Researcher: The target is the protein with UniProt accession Q9LSS7, and the binder is an antibody Fv.

Target sequence: MGNTSDDDKILSYEDVVLRRSDLDILNGPIFLNDRVIEFYLSFLSTVHSSTTISLIPPSIAFWISNCPDTEYLKDFMKPLNLRDKDLLILPVNDNSNVEVAEGGLHWSLLVYYKEANTFVHHDSYMGVNRWSAKQLFKAVSPFVSNGDASYKECTDTPQQKNGYDCGVFLLATARVICEWFSSGGMKNRDELWFANVKETVPDLVNHLREEILALIKKLMSESVSK

Starting design: VH: QVQLQESGPGLVKPSQTLSLTCSFSGFSLSTSGMGVGWIRQPSGKGLEWLAYIYWDDDKSYNPSLKSRLTISKDTSKNQVSLKITSVTAADTAVYFCARYPASTFDYWGQGTLVTVSS VL: DIQMTQSTSSLSASVGDRVTITCRASQGISNYLSWYQQKPGKAVKLLIYYASSLQSGVPSRFSGSGSGTDYTLTISSLQQEDFATYFCQQSYSTPYTFGQGTKLEIK

Predicted complex (target, then binder):
């Protein structure tokens, strides 16, 4: 209950270290931080473990968008092997301060699907991140295509009802798209994931904070009882 | 083209129920993420948010008026209704409805004046 | 409740002037702030959402800026049709509250 509990590490999961204050973020009507977002993207990566899916951490996506040196970007991108990926999940943040990696206020999602050679941007708040998403698209597109990938703003993306759930919409949308891909993707439907996102995300966002909390607690229990 | 139109009684006596209807075109409440809200403006005063309703029937009310407000929708008629019970002179205002995607009122009606007078 | 304050209730300016209107929130609202224009006998018009995003169909002479608790609407070169009352509104949390308005008048 004291201040020292807010600093406590509660879980190491993959490369993410969660602290007690991250649980408070999930309980409250407040923004999800980079750590919670990265944690759940890492979890989705283990659940949908496939060499053809890549869920990009928020800090990496931000850095790619803001790298000033094209030669350095090429060297950075080479080991990521993005050309071999069939699905890329890229978090988008509206952070304009390159000195603060976690300083942004609005989260959205950019997705690349190789079979359609298309980037799709999902923004739960009226397309606010359209410029940031286009910057990320321009930075990533040469490394997944011959520069000929299409860009699409999905206008049917479910819209947030408050000023703090954009991160929850990001994670819910990413989850639905990963599930869509793992179930066969375009082979089973003429439409990409758009109907699944429209039908599922609004209800999922009502419960996702609780699901993530339960997941963290389960993982904490498993790490202790080994 | 997005359009909204308010209709109401014009004059209401104290203690009665004020009923307002918003009729709209150019969008539908069957669209995920879409909503309609109500805002009022007493003469010479600022704007006060009253309520909203979303496509999935999620509703919210201004807490200072919550016990007197009821919002409802008829998706097939492209209408949203607001009722305010037990009105007083303090409820005299111009009443607006507005389209309400993602916490922003992007298209508004012209407003309808309601006067509460005995 | 989050209180929105527009410290100036009335502002006089001439066509061609650069005009700024300010709005302060009682707590941080993370850029969930909108600006509206109201003219007598006309529907209220959304100008800016998310502090700085220009609504479709709004002239580029309108711009928004700010963060945290302090926000600004700027009209870079005032036109005759811009004389109106301007309101800010926070959309961070309910109840969604408006500033009291700033009336922009001909000097």
């Amino acid at each position: 209950m004291g201040n020292t509990s807010d600093d406590d590490k509660i879980l190491s999961y993959e490369d993410v270290v969660l602290r007690r204050s991250d649980l408070d973020i999930l309980n409250g009507p407040i923004f999800l931080n980079d750590r919670v977002i990265e944690f759940y993207l890492s979890f989705l990566s283990t659940v949908h473990s496939s060499t053809t899916i890549s869920l990009i951490p928020p800090s990496i996506a931000f850095w790619i968008s803001n790298c000033p040196d094209t030669e350095y970007l090429k060297d950075f991108m080479k080991p990521l092997n993005l050309r071999d990926k069939d699905l890329l999940i890229l978090p988008v943040n509206d952070n304009s301060n390159v000195e603060v990696a976690e300083g942004g206020l609005h989260w959205s999602l950019l997705v690349y699907y190789k079979e359609a050679n298309t980037f799709v941007h999902h923004d739960s708040y009226m397309g606010v991140n359209r410029w940031s998403a286009k910057q990320l698209f321009k930075a990533v597109s040469p490394f997944v295509s011959n520069g000929d990938a299409s860009y699409k703003e999905c206008t049917d993306t479910p819209q947030q009802k408050n000023g703090y759930d954009c991160g929850v919409f990001l994670l819910a949308t990413a989850r639905v798209i990963c599930e869509w891909f793992s179930s066969g993707g375009m082979k089973n439907r003429d439409e990409l994931w758009f109907a699944n996102v429209k039908e599922t995300v609004p209800d999922l966002v009502n419960h996702l904070r609780e699901e993530i909390l339960a997941l963290i607690k389960k993982l904490m229990s498993e790490s202790v009882s080994k | 083209q997005v359009q909204l139109q308010e209709s109401g009684p014009g004059l209401v006596k104290p203690s009665q129920t004020l009923s307002l209807t918003c009729s709209f075109s150019g969008f539908s409440l069957s669209t995920s993420g879409m909503g309609v809200g109500w805002i009022r403006q007493p003469s010479g005063k600022g704007l006060e948010w009253l309520a909203y309703i979303y496509w999935d029937d999620d509703k919210s009310y201004n807490p200072s008026l919550k016990s007197r407000l009821t919002i409802s929708k008829d998706t097939s008629k492209n209408q949203v209704s607001l009722k305010i019970t037990s009105v007083t002179a303090a409820d005299t205002a111009v009443y607006f409805c507005a389209r309400y995607p993602a916490s922003t009122f992007d298209y508004w009606g012209q407003g309808t004046l309601v006067t509460v007078s005995s | 409740d989050i209180q929105m304050t527009q410290s100036t209730s009335s502002l006089s300016a001439s066509v061609g002037d650069r005009v700024t209107i300010t709005c302060r929130a009682s707590q941080g609202i993370s850029n969930y702030l909108s600006w509206y224009q109201q003219k007598p006998g006309k529907a209220v018009k959304l100008l800016i959402y998310y502090a700085s995003s220009l609504q479709s169909g709004v002239p580029s002479r309108f711009s928004g800026s700010g963060s945290g608790t302090d926000y600004t609407l700027t009209i870079s070169s005032l036109q005759q049709e811009d004389f109106a009352t301007y309101f800010c509104q926070q959309s961070y949390s309910t109840p969604y509250t408006f500033g009291q308005g700033t009336k922009l008048e001909i000097k």

How does it sit?

Modeller: It has no reliably predicted position on the target. All structures and outcomes here are computed predictions of the interface, and none is a laboratory measurement. Binder residues carry VH or VL, and numbering runs sequentially along each chain instead of following an antibody scheme.

Researcher: The first round combines VH M34V in CDR-H1, VL G28R and S30T in CDR-L1, and VL T94D in CDR-L3. What happens?

Modeller: It ranks far better and becomes the working design. A defined pose appears, in which VL R28 forms a salt bridge with target E102, a charge pairing glycine cannot offer. VL T30 grazes target G104 and G163, while VH V34 and VL D94 make no consistent contact. The swaps arrive together, so none can take the credit alone.

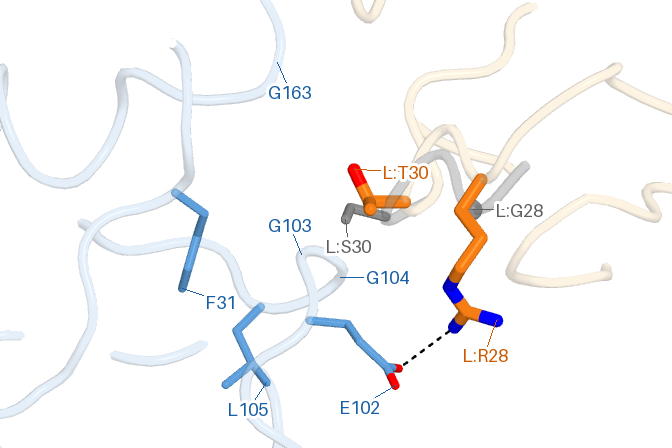
VL S30T and G28R near target E102, G104 and G163, with old side chains gray, new ones orange and target residues blue. Dashes in these pictures mark polar contacts in a single prediction; a bond that most other predictions lack is treated as absent in the text.

Researcher: What about VH S103W in CDR-H3 with VL S53Q in CDR-L2?

Modeller: The modelled interaction gets far weaker, and both are dropped. VH S103 had lightly touched target Y125, Q160 and K161, and VL S53 had brushed target V128. Now there is no dependable pose. Tryptophan may be too bulky for the space serine occupied, though the glutamine could also contribute.

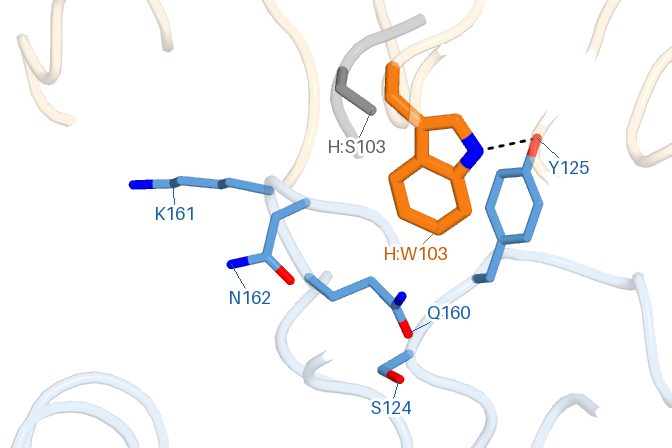
VH S103W with target Y125, Q160 and K161.

Researcher: And VL S53F with VL Y96E in CDR-L3?

Modeller: The ranking hardly moves, so neither is kept. VL F53 rests against target V128 more fully than serine did, but VL E96 loses the tyrosine's hydrogen bond to the target K161 backbone. Elsewhere, VH S103 picks up a bond to that backbone, while VH D56 loses its salt bridge to the same lysine. Gains and losses may cancel.

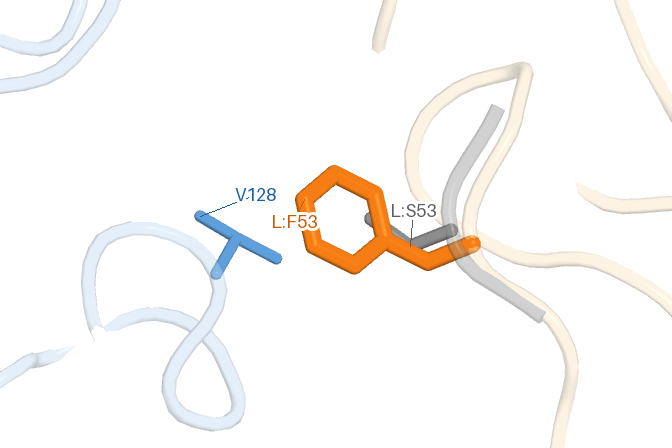
VL S53F beside target V128.

Researcher: How does VH G33S in CDR-H1 fare with the reversion VL D94T?

Modeller: This pair ranks far better and joins the working design. VH G33 only skimmed target Q159, whereas serine, with its added hydroxyl, hydrogen-bonds to target D156. VH Y52 and Y100 settle against target K161 as the VH D56 salt bridge goes, and VH S103 replaces VH T104 in bonding to target Y125. VL position 94 has no stable contact either way, so the serine is the likelier cause, though it is not isolated.

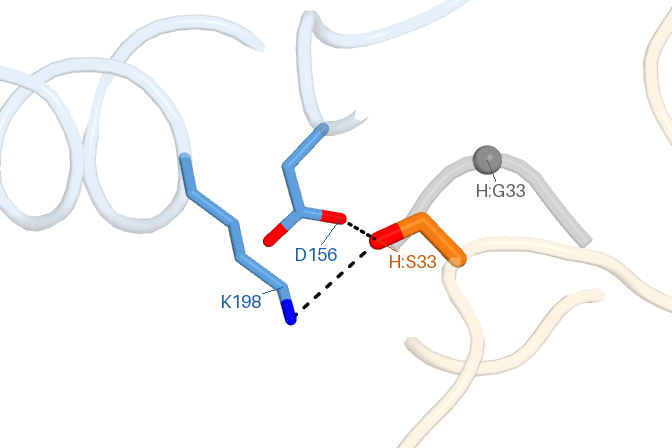
VH G33S near target D156 and K198, with the old binder laid onto the new pose.

Researcher: What comes of VH S33G together with VH Y54F in CDR-H2?

Modeller: The modelled interaction weakens, and the working design stands. Glycine gives up the hydrogen bond to target D156, while VH F54 lies against target K161 just as tyrosine did. That again suggests the serine matters, although removing the tyrosine hydroxyl may have its own cost.

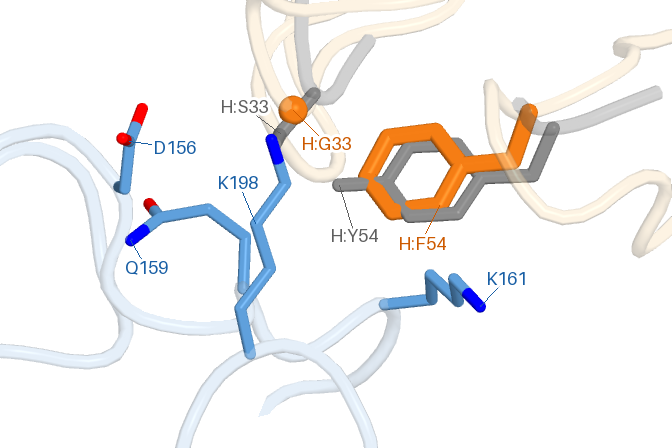
VH Y54F and S33G with target D156, Q159 and K161.

Researcher: What does VH D57K in CDR-H2 do alone?

Modeller: It ranks about level and is not carried forward. Neither side chain holds a contact with the target, which may explain why reversing the charge is tolerated. The VH D56 salt bridge to target K161 returns and the VH T31 backbone bonds to target K198, but VL Y50 loses its hydrogen bond to target D94, and VL T30 eases off target L105.

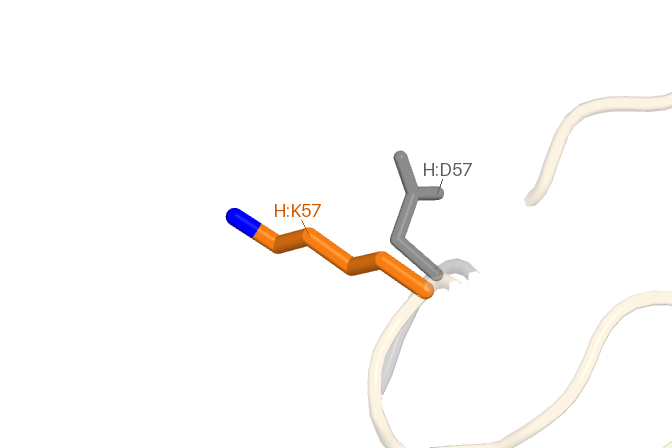
VH D57K, with no target residue close enough to draw.

Researcher: Suppose VH D57K comes with VL S34A in CDR-L1 and VL A51T in CDR-L2.

Modeller: The modelled interaction is essentially unchanged, so the working design stays. None of these positions engages the target steadily, before or after. The surrounding shifts resemble the previous round's, except that VL Y50 keeps its bond.

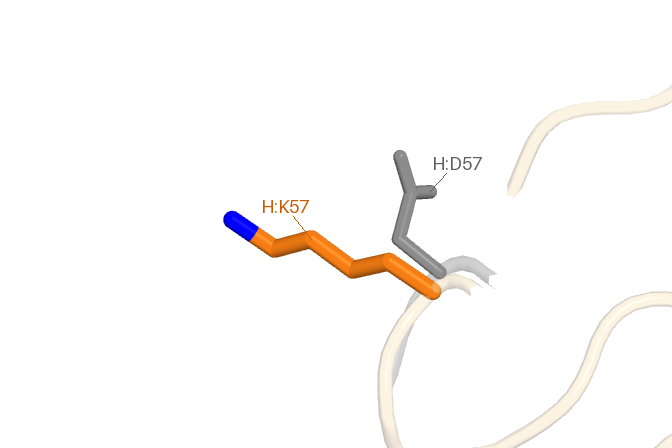
VH D57K, with no target residue within drawing range.

Researcher: And VH Y100L in CDR-H3?

Modeller: It ranks much the same and is set aside. The tyrosine ring lay against target K161, and leucine loses that contact. Meanwhile VH S33 fits closer to target D156 and VH T104 hydrogen-bonds to target Y125, which may compensate.

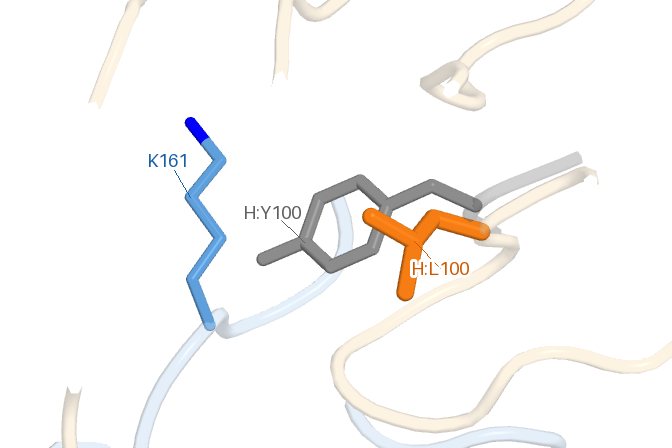
VH Y100L beside target K161.

Researcher: What about VH D57K and VL A51T with VL T94E?

Modeller: The modelled interaction gets slightly stronger, and all three enter the working design. VL E94 just reaches target K161, where threonine had no regular contact. VH K57 and VL T51 remain uninvolved, and VL T30 loosens against target L105. Glutamate's attraction to lysine is a plausible reason, and its extra length could explain why the earlier aspartate made no such contact. Still, no salt bridge appears there, and the swap is not tested alone.

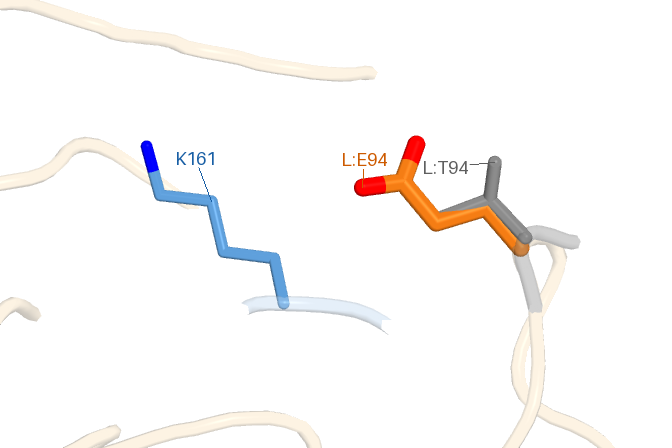
VL T94E beside target K161.

Researcher: How does VL T30L in CDR-L1 compare?

Modeller: It comes out about even, so threonine stays. Threonine lightly touched target L105 and G163, while leucine nestles against the hydrophobic target residues F31 and L105. VL Y32 gains a hydrogen bond to target H106, but the VH S33 backbone loses its bond to target D156, perhaps offsetting the added packing.

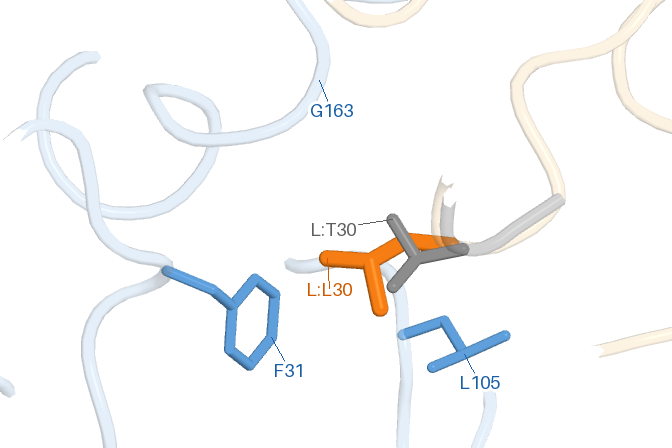
VL T30L with target F31, L105 and G163.

Researcher: What follows from VL Y92W in CDR-L3?

Modeller: The design ranks worse, and tyrosine is retained. Both residues lie against target G163 and Y164 and make a backbone-to-backbone hydrogen bond with that glycine. Tryptophan also reaches target F31, and VL R28 regains its salt bridge to target E102, while VL N31 comes away from target L105. The larger ring may disturb CDR-L1, but the contacts do not clearly explain the decline.

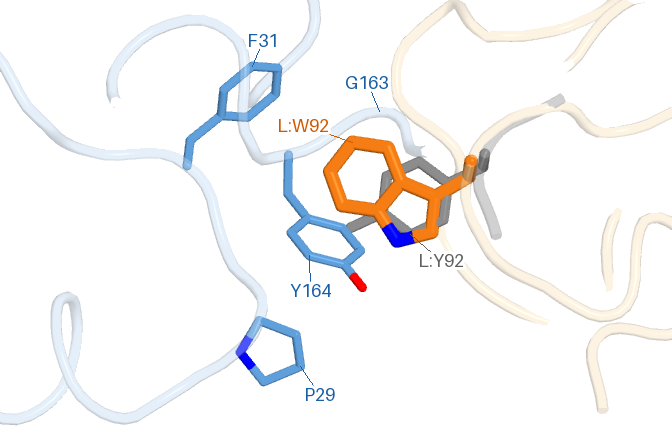
VL Y92W with target P29, F31, G163 and Y164.

Researcher: And VL N31H and S34A in CDR-L1, plus the reversion VL T51A?

Modeller: The modelled interaction holds steady, and none is adopted. Histidine leans on target L105 as asparagine did, and the other two positions have no lasting target contact. VH T104 gains a hydrogen bond to target Y125 without evident benefit.

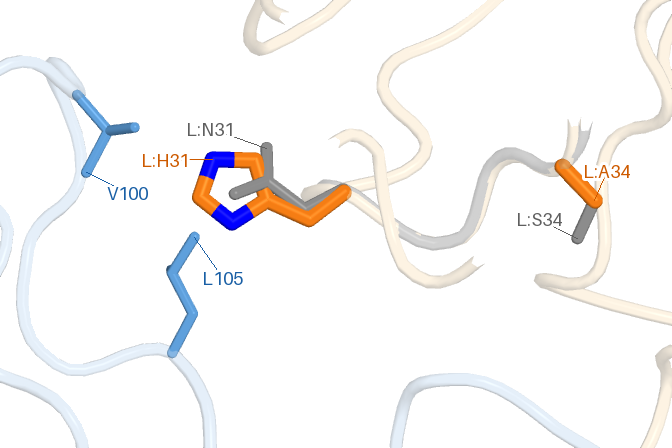
VL N31H and S34A with target V100 and L105.

Researcher: What does VL S34A do by itself?

Modeller: The ranking is about the same, so serine remains. Neither residue engages the target, suggesting that this hydroxyl is dispensable. The bond from VH T104 to target Y125 appears here too.

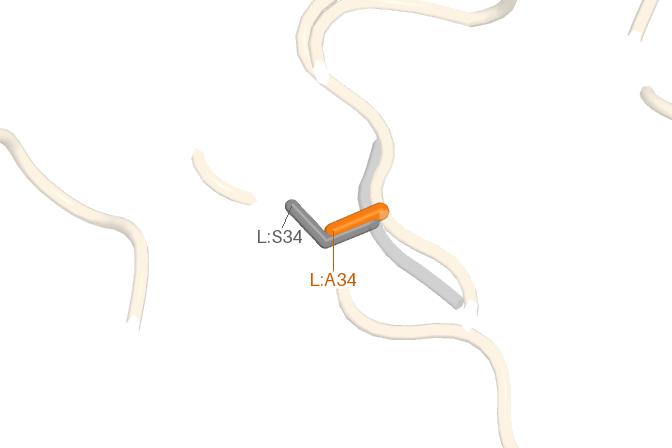
VL S34A, with no target residue near enough to show.

Researcher: And VH K57R in CDR-H2 alongside VL S34A?

Modeller: There is no real change in the modelled interaction, and both are left out. Arginine keeps the positive charge, and neither position gains a stable contact. VH T104 again bonds to target Y125.

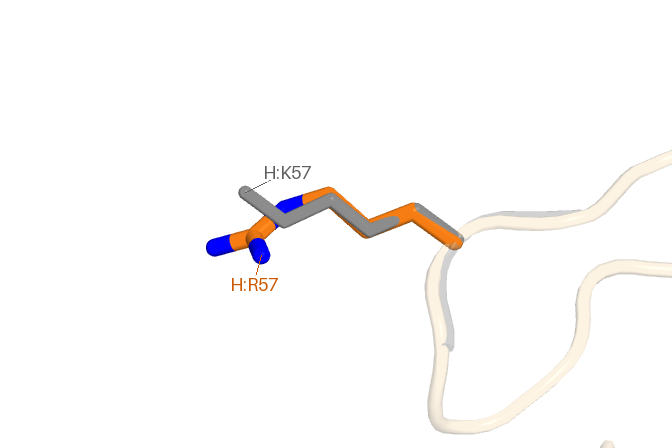
VH K57R, with no target residue close enough to include.

Researcher: Which design ranks best overall?

Modeller: The working design from round nine, which ranks far better than the start and has a confidently predicted interface. It carries VH M34V, G33S and D57K, with VL G28R, S30T, A51T and T94E.

Final design: VH: QVQLQESGPGLVKPSQTLSLTCSFSGFSLSTSSVGVGWIRQPSGKGLEWLAYIYWDKDKSYNPSLKSRLTISKDTSKNQVSLKITSVTAADTAVYFCARYPASTFDYWGQGTLVTVSS VL: DIQMTQSTSSLSASVGDRVTITCRASQRITNYLSWYQQKPGKAVKLLIYYTSSLQSGVPSRFSGSGSGTDYTLTISSLQQEDFATYFCQQSYSEPYTFGQGTKLEIK

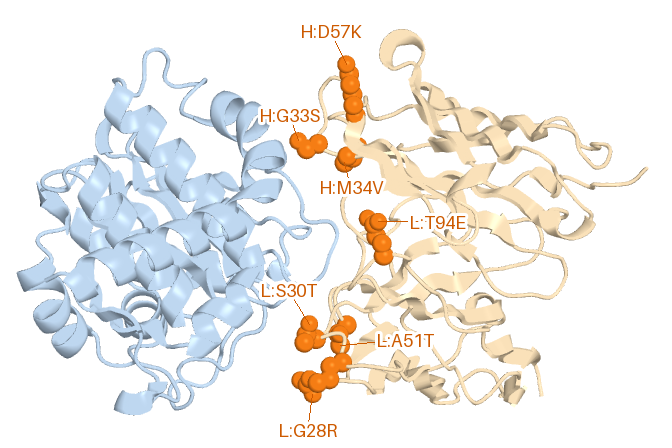
The whole final complex, with the target pale blue, the binder pale orange and side chains that differ from the start as orange spheres.

Researcher: What does this target want from a binder?

Modeller: The predictions favor aromatic and acidic company for target K161, suiting lysine's long hydrocarbon stem and charged tip. VH Y52, Y54 and Y100 flank it, VH D58 forms a salt bridge, VL Y96 bonds to its backbone, and VL E94 sits at the edge. Of these, VH Y100 appears replaceable by leucine.

They also favor small hydrogen-bonding side chains at VH S33, facing target D156, and VH S103, facing target Y125. The target patch of Y125, M126 and V128 is covered by compact VH P101, A102 and T104 and aromatic VL Y32, Y49 and Y50. Hydrogen bonds link VL Y32, Y50 and S91 to target Q160, D94 and Y125 respectively. At the margins, VH W55 covers target K198 and P202, VL N31 meets target L105, and VL Y92 fits target G163 and Y164.

The predictions argue against tryptophan at VL 92 and, less certainly because those swaps came in pairs, against tryptophan at VH 103 or glycine at VH 33. Extra hydrophobic contact from VL 30 or 53 brings no net gain in the variants tried, so a new contact should be weighed against what the rest of the interface gives up.